# Designing a minibinder against a PTS cellobiose IIA component

The target is the PTS cellobiose IIA component from Bacillaceae.

Target sequence: MSLSEETEAVSFGLILHSGNARSYGMEAIAFAKSGEWEKASECVEKGKEELLLAQKTHTDMIQKEAGGDKTEISLLLMHSEDHFMMGQLTIDLANEVIDIYKKLEGEVKK

Starting binder: MSLREVAREISEAKNRRYERAGERHPGDPTYHRLFGYVEKEFFEDLAELARAAERVLEPADDDSELSAEAEERLVEILERFAALLR

This is the structural model for those sequences.
Amino acid sequence: MSLSEETEAVSFGLILHSGNARSYGMEAIAFAKSGEWEKASECVEKGKEELLLAQKTHTDMIQKEAGGDKTEISLLLMHSEDHFMMGQLTIDLANEVIDIYKKLEGEVKK
Amino acid sequence: MSLREVAREISEAKNRRYERAGERHPGDPTYHRLFGYVEKEFFEDLAELARAAERVLEPADDDSELSAEAEERLVEILERFAALLR
Repeated sequence: MSLSEETEAVSFGLILHSGNARSYGMEAIAFAKSGEWEKASECVEKGKEELLLAQKTHTDMIQKEAGGDKTEISLLLMHSEDHFMMGQLTIDLANEVIDIYKKLEGEVKK
Repeated sequence: MSLREVAREISEAKNRRYERAGERHPGDPTYHRLFGYVEKEFFEDLAELARAAERVLEPADDDSELSAEAEERLVEILERFAALLR
């Protein structure tokens, strides 16, 4: 596999793990809306695990680009990074949503 | 600014970045196809996330101090990400 093909595969791996994190984050929000805090927290933890895998893949891609010529793969790298940021954003929002729903339920019951 | 408005701003900032990157790769149909598909999906995902966050506030009394504070915190997170894309 050429360096370009390896970098492309790493890029798609980054997109995959970031997308998984996003899916877990969205699922966590749905569980929090239903008051299922434990299930929501489990989804957040799984999302964080996917973000760690995406982060490792992202670091590997940056190292390969730094060691070689930046070519047409720069657009794919930007896209991979946007997916990583989207995954991070989704998990950050899911954590906040869980806290908000917990506070709102406590406020309403009182 | 609403959560949906900030999410739209994030997606538009990303679109401008990709339009400029696409200008550097004008003849590559693979990258143009990926760019267009992913941009639309990214915007729809952000909009869905913002709507989900807005629905967090619907069960509460609308004018509660907690609801206003919660919306402010959610908007702050989205604005932080918008800044990264500028």

Every structure and effect described here comes from a computational prediction, not from a measurement.

## Hydrophobic contacts and their neighbors

Trial 1: What does A21→V / L78→K do to the starting binder?

Result: Computed binding goes down. The binder's A21 originally rests on the target's M78, and its L78 on the target's L89. The variant cannot be placed with confidence, so its contacts are unknown. Putting a charged lysine against a leucine is a plausible cost, though the valine may also contribute.

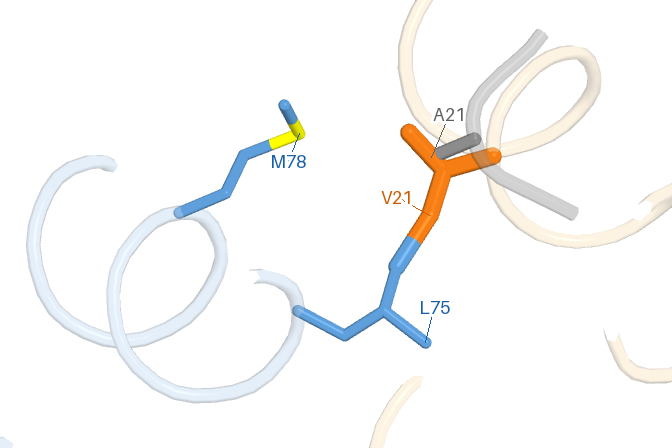
A21→V near the target's L75 and M78, with the old side chain in gray, the new one in orange and target residues in blue. Throughout, dashed lines are the polar contacts of just the one model drawn; only those that persist from model to model count as bonds in the text.

Trial 2: How does A70→K / L74→W fare on the binder's third helix?

Result: This is a poorer predicted binder, with no reliable docked structure. In the starting design, both positions touch the target's I100, and L74 also meets its L93. Both replacements are larger, and lysine adds a charge, so either could disturb the fit against these nonpolar residues.

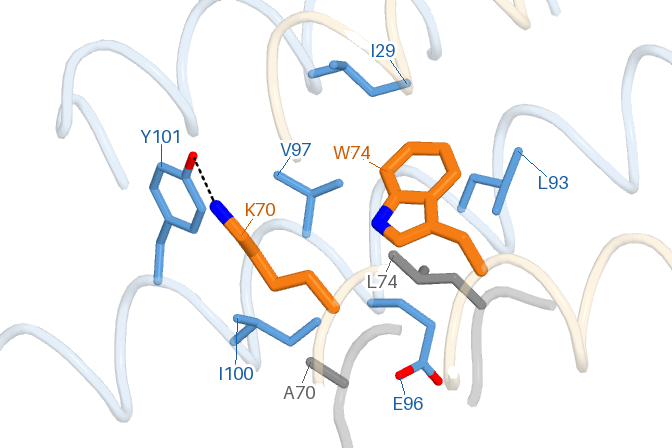
A70→K and L74→W with the target's L93, E96, V97 and I100.

Trial 3: What happens with F42→K / E48→Y on the second helix?

Result: The pair is predicted to impair binding. Beforehand, F42 lies against the target's M86, while E48 forms a salt bridge with the target's R22 and touches its M26. The variant's position is uncertain, but it gives up both a hydrophobic ring and a complementary charge, and either loss could matter.

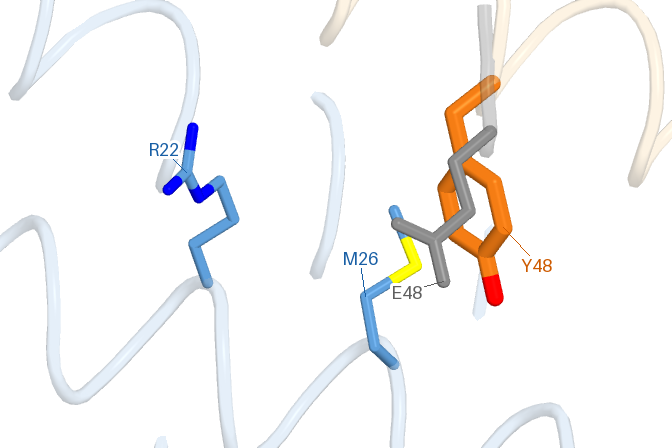
E48→Y beside the target's R22 and M26.

Trial 4: What is the effect of R17→L / L78→H?

Result: The combination is computed to be unfavorable, and the model settles on no clear binding mode. The binder's R17 starts out against the target's M78, with a salt bridge to its D82 that leucine cannot make. Histidine, meanwhile, puts a more polar group where the binder meets the target's L89. The two effects cannot be separated.

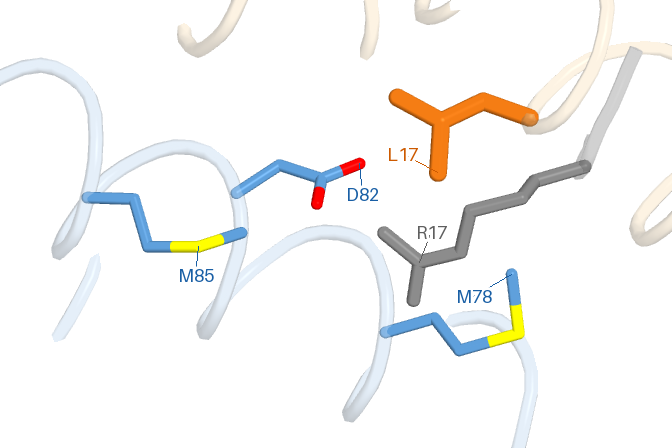
R17→L, with the variant overlaid on the earlier design's pose, near the target's M78, D82 and M85.

## The third helix and the target's L93

Trial 5: What does L74→Q do on its own?

Result: Computed binding falls, and the binder no longer docks convincingly. The original leucine contacts the target's L93 and I100. Glutamine is similar in size but ends in a polar amide, which suggests that this spot needs nonpolar character. Tryptophan also appears in a losing variant, so shape may count too.

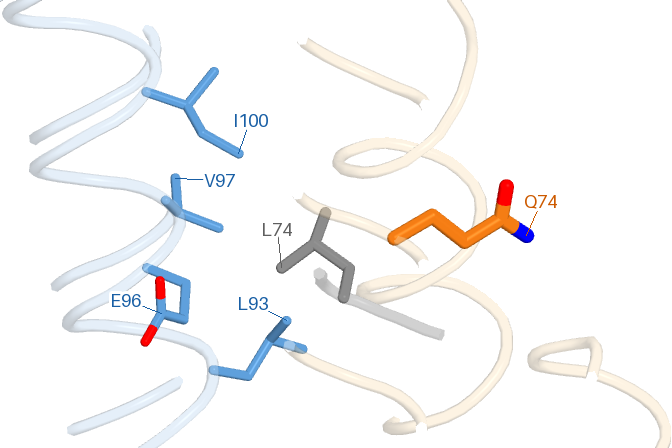
L74→Q among the target's L93, E96, V97 and I100.

Trial 6: And I77→V, about one turn along the helix?

Result: The variant is a better predicted binder and becomes the best design so far. Valine keeps isoleucine's contacts with the target's D92, L93 and E96 while using one carbon fewer. Elsewhere, the binder's R17 loses its salt bridge to the target's D82, and its L49 leaves the target's M26. These contacts do not explain the gain, although a shorter side chain may let the helix sit more comfortably.

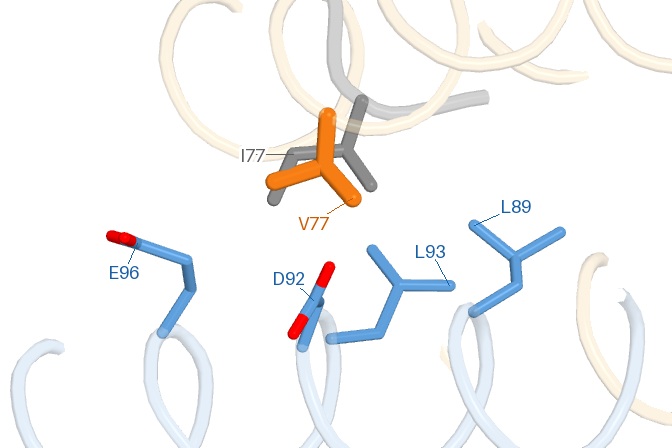
I77→V facing the target's L89, D92, L93 and E96.

## Along the target's helix from L75 to L93

Trial 7: How does the design respond to V38→F / F81→H?

Result: Computed binding goes up, and both changes are carried forward. V38 touches the target's H79, whereas the larger F38 reaches its L75 as well. Position 81 goes from contacting the target's M85 and L89 to contacting Q88 and L89, and the histidine forms a hydrogen bond to D92 that phenylalanine cannot.

The binder's R17 also gains a salt bridge to the target's E81, and its H25 meets the target's T71. Wider hydrophobic coverage and the new polar partnerships could each help.

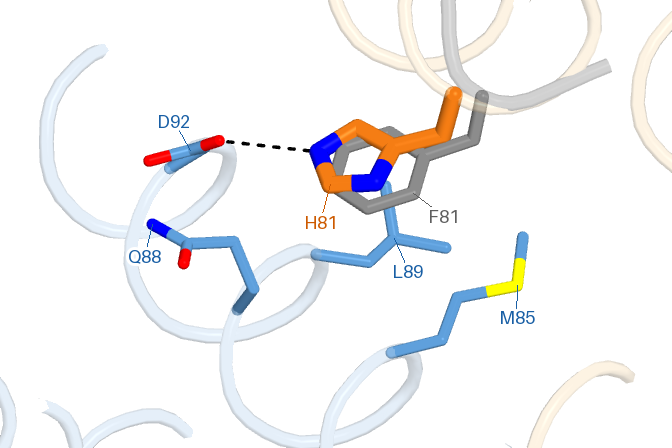
F81→H with the target's M85, Q88, L89 and D92.

Trial 8: What comes of D28→L, in a binder loop?

Result: It is predicted to impair binding and is dropped. The aspartate has no consistent contact with the target, while leucine reaches the target's L75. An added hydrophobic contact therefore does not guarantee a gain. The aspartate may help shape the loop, but the contacts offer no explanation.

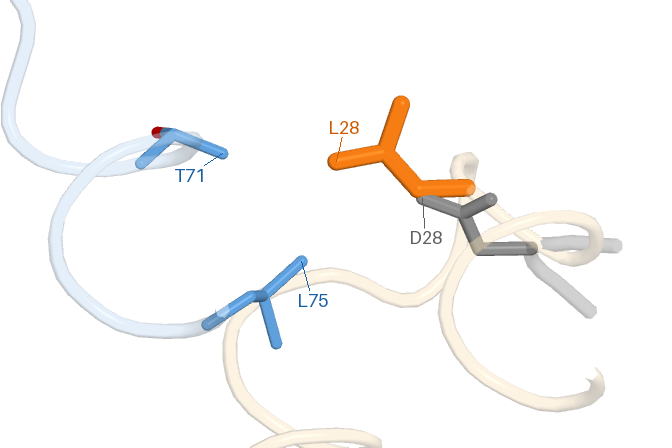
D28→L near the target's T71 and L75.

Trial 9: How does D45→F / L78→I compare with the best design so far?

Result: Computed binding drops sharply. The binder's D45 touches the target's R22 and M86 and forms a salt bridge with that arginine. Phenylalanine keeps both neighbors and adds L89, but cannot pair with the charge. At position 78, isoleucine only grazes the target's L89, which leucine contacts properly.

The binder's F42 also leaves the target's D82, while R17 regains a salt bridge there. The lost charge pair at position 45 and the looser fit at 78 are both plausible causes.

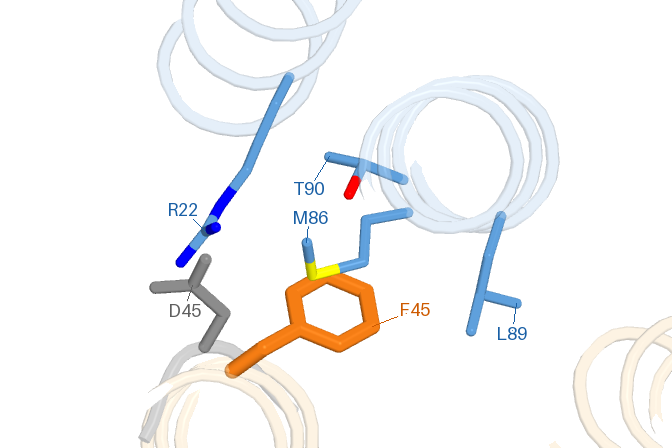
D45→F beside the target's R22, M86, L89 and T90.

Trial 10: What about L46→M / L78→F?

Result: This pair is computed to be favorable and gives the new best design so far. L46 scarcely reaches the target's M86 and L89, but the longer, flexible methionine settles against both. F78 keeps the contact with the target's L89 and extends to L93. That target leucine also gains the binder's A53 as a neighbor and loses its L74. Together, the changes appear to fill this hydrophobic patch more fully.

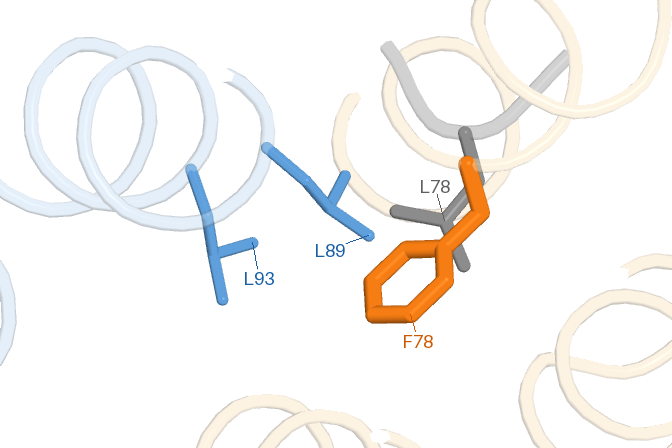
L78→F against the target's L89 and L93.

## The ends of the interface

Trial 11: What does F35→L / L66→T do?

Result: The variant is a much poorer predicted binder, and its placement on the target is uncertain. Beforehand, F35 only brushes the target's L75, while L66 sits against the target's L104. A short, polar threonine could forfeit that hydrophobic contact, making position 66 the likelier cause, though it is not tested alone.

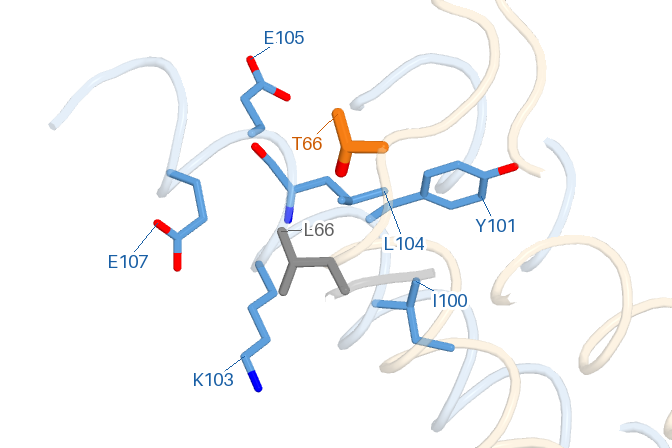
L66→T, with the variant overlaid on the earlier design's pose, near the target's I100, K103, L104 and E107.

Trial 12: How about Y31→V / F38→Y?

Result: Computed binding stays about level, so neither change is kept. Valine still touches the target's L75, as Y31 does, and Y38 retains the phenylalanine's contacts with L75 and H79. The binder's L74 also regains the target's L93. This end of the interface seems to accept different side chains while those contacts persist.

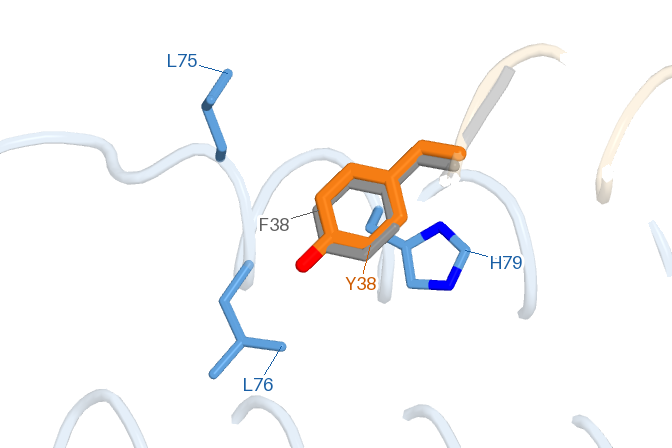
F38→Y with the target's L75, L76 and H79.

Trial 13: What follows from L3→I / F35→A?

Result: The changes are predicted to improve binding, and both join the best design so far. Position 3 has no lasting target contact with either residue, and position 35 only skims the target's L75 before and after.

The differences lie elsewhere. The binder's K14 meets the target's M85, its Y18 forms a hydrogen bond to the backbone of the target's H79, and its L49 touches the target's M86. The binder's F78 loses the target's L93. Removing a bulky ring may let the helices settle differently, but neither change can be credited alone.

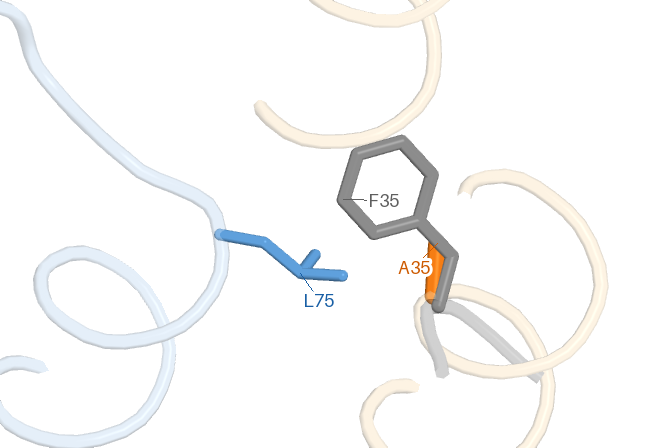
F35→A near the target's L75.

Trial 14: What is the effect of A21→I / G36→D?

Result: Predicted binding is essentially unchanged, and the pair is set aside. Isoleucine rests on the target's M78 just as alanine does, and position 36 stays out of steady contact. The binder's F78 recovers the target's L93, while its L66 loses the target's K103. Room for isoleucine here hints that lysine, more than valine, is the problem in trial 1.

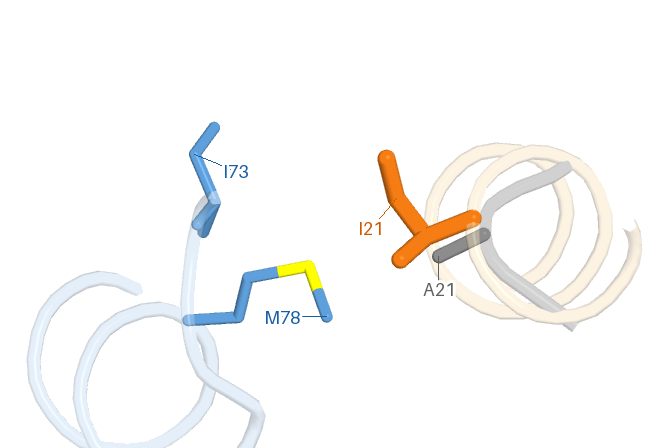
A21→I beside the target's I73 and M78.

Trial 15: What happens with H25→N / A60→V, both in loops?

Result: The pair is computed to be roughly neutral and is not kept. Neither original residue contacts the target consistently in the best design so far. N25 just reaches the target's T71, and V60 meets its L104. The binder's F78 gains the target's L93, while its L49 loses the target's M86. The added contacts at the edges bring no net benefit.

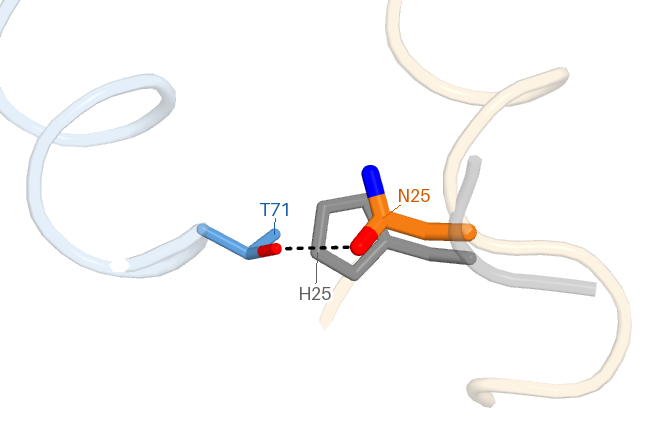
H25→N near the target's T71.

## Around the second helix

Trial 16: How does A21→I / L49→A fare?

Result: Computed binding hardly moves, and the best design so far stands. I21 again contacts the target's M78. L49 lies against the target's M86, L89, T90 and L93, whereas alanine makes only glancing contact with three of them, missing T90.

Other binder residues may compensate: E48, V56 and F78 pick up the target's M26, I100 and L93, respectively, although K14 loses the target's M85. Even a well-surrounded leucine can apparently be spared in this combination.

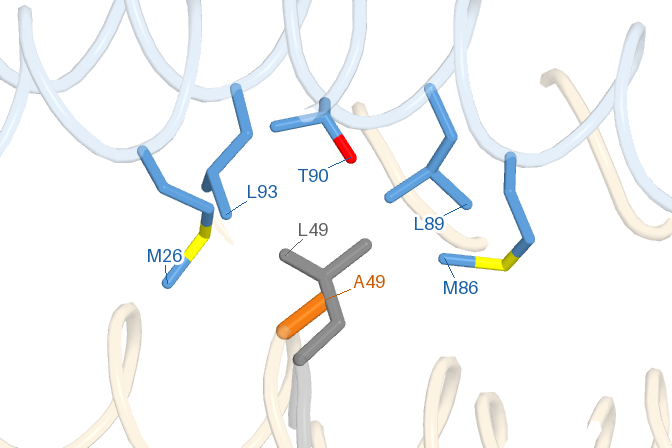
L49→A with the target's M26, M86, L89, T90 and L93.

Trial 17: And F42→W / L49→M?

Result: This is a poorer predicted binder, so it is discarded. Tryptophan keeps F42's contacts with the target's D82 and M86 and adds M85. M49 retains the target's M86, L89 and T90 but trades L93 for M26. On the first helix, K14 loses the target's M85, and Y18 loses its hydrogen bond to the target's H79 backbone. The extra bulk or reach may shift the helices unhelpfully.

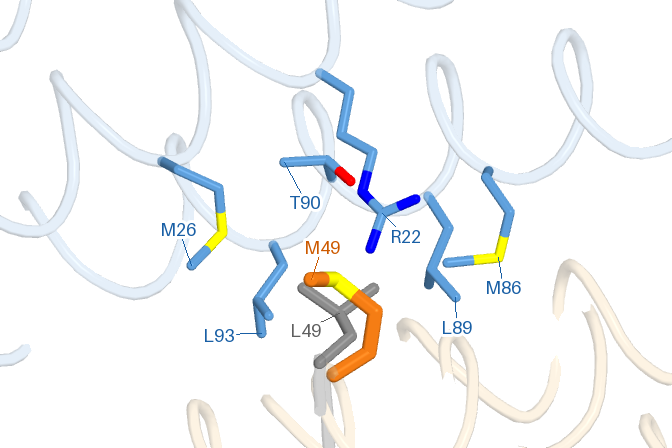
L49→M among the target's R22, M26, M86, L89, T90 and L93.

Trial 18: What does H25→N / E39→F do?

Result: Predicted binding is much the same, and neither change is adopted. Unlike histidine, N25 contacts the target's T71 and forms a hydrogen bond with it. Position 39 makes no steady contact either way. The binder's F42 and F78 gain the target's M85 and L93, respectively, but the K14 contact and Y18 hydrogen bond lost in trial 17 disappear here too. Gains and losses may cancel.

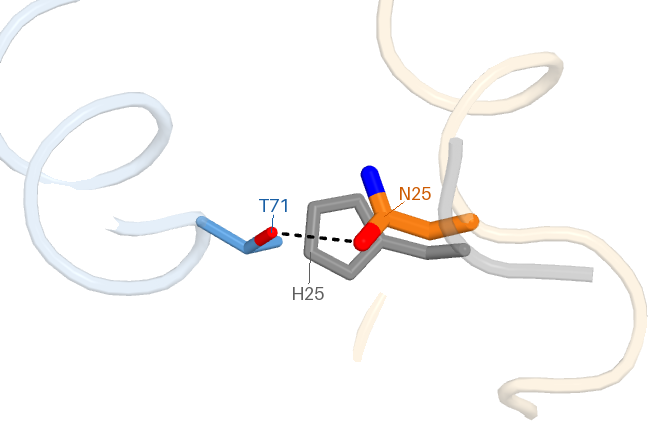
H25→N beside the target's T71.

## What this target wants from a binder

The best design overall comes from trial 13 and carries L3→I / F35→A / V38→F / L46→M / I77→V / L78→F / F81→H. It is a far better predicted binder than the start, with a confidently modelled interface.

Final binder: MSIREVAREISEAKNRRYERAGERHPGDPTYHRLAGYFEKEFFEDMAELARAAERVLEPADDDSELSAEAEERLVEVFERHAALLR

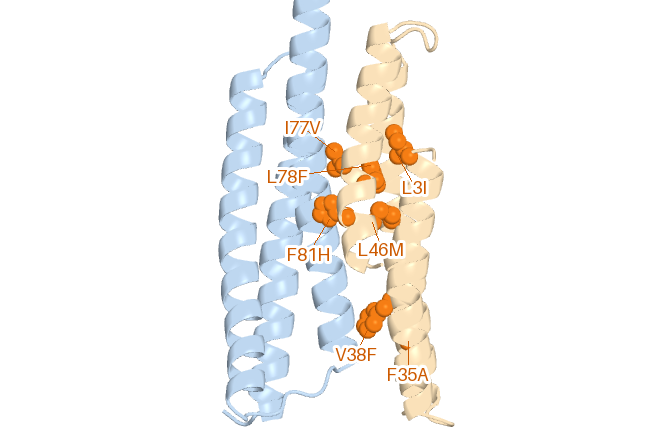
The final complex, with the target in pale blue, the binder in pale orange and side chains that differ from the start as orange spheres.

The predictions favor nonpolar side chains along the target's hydrophobic stripe. The binder's Y31 and F38 cover the target's L75, its F42, M46 and F78 cover M86 and L89, and its A70, L74 and L66 cover I100 and L104. Single changes support leucine over glutamine at position 74 and valine over isoleucine at 77. Most other preferences rest on paired changes.

Polar partners line that stripe. The binder's D45 and E48 pair with the target's R22, its K14 and R17 with the target's D82 and E81, and its R73 with the target's E96 and D99. Hydrogen bonds link the binder's Y18 to the target's D82 and H79 backbone, and its H81 to the target's D92.

The predictions argue against polar or charged replacements at binder positions 42, 66, 74 and 78, and against giving up the acids facing the target's R22. They also favor fit over sheer contact: variants with tryptophan at 42 or 74 do worse, and new loop contacts bring no computed gain in the trials that change loop residues.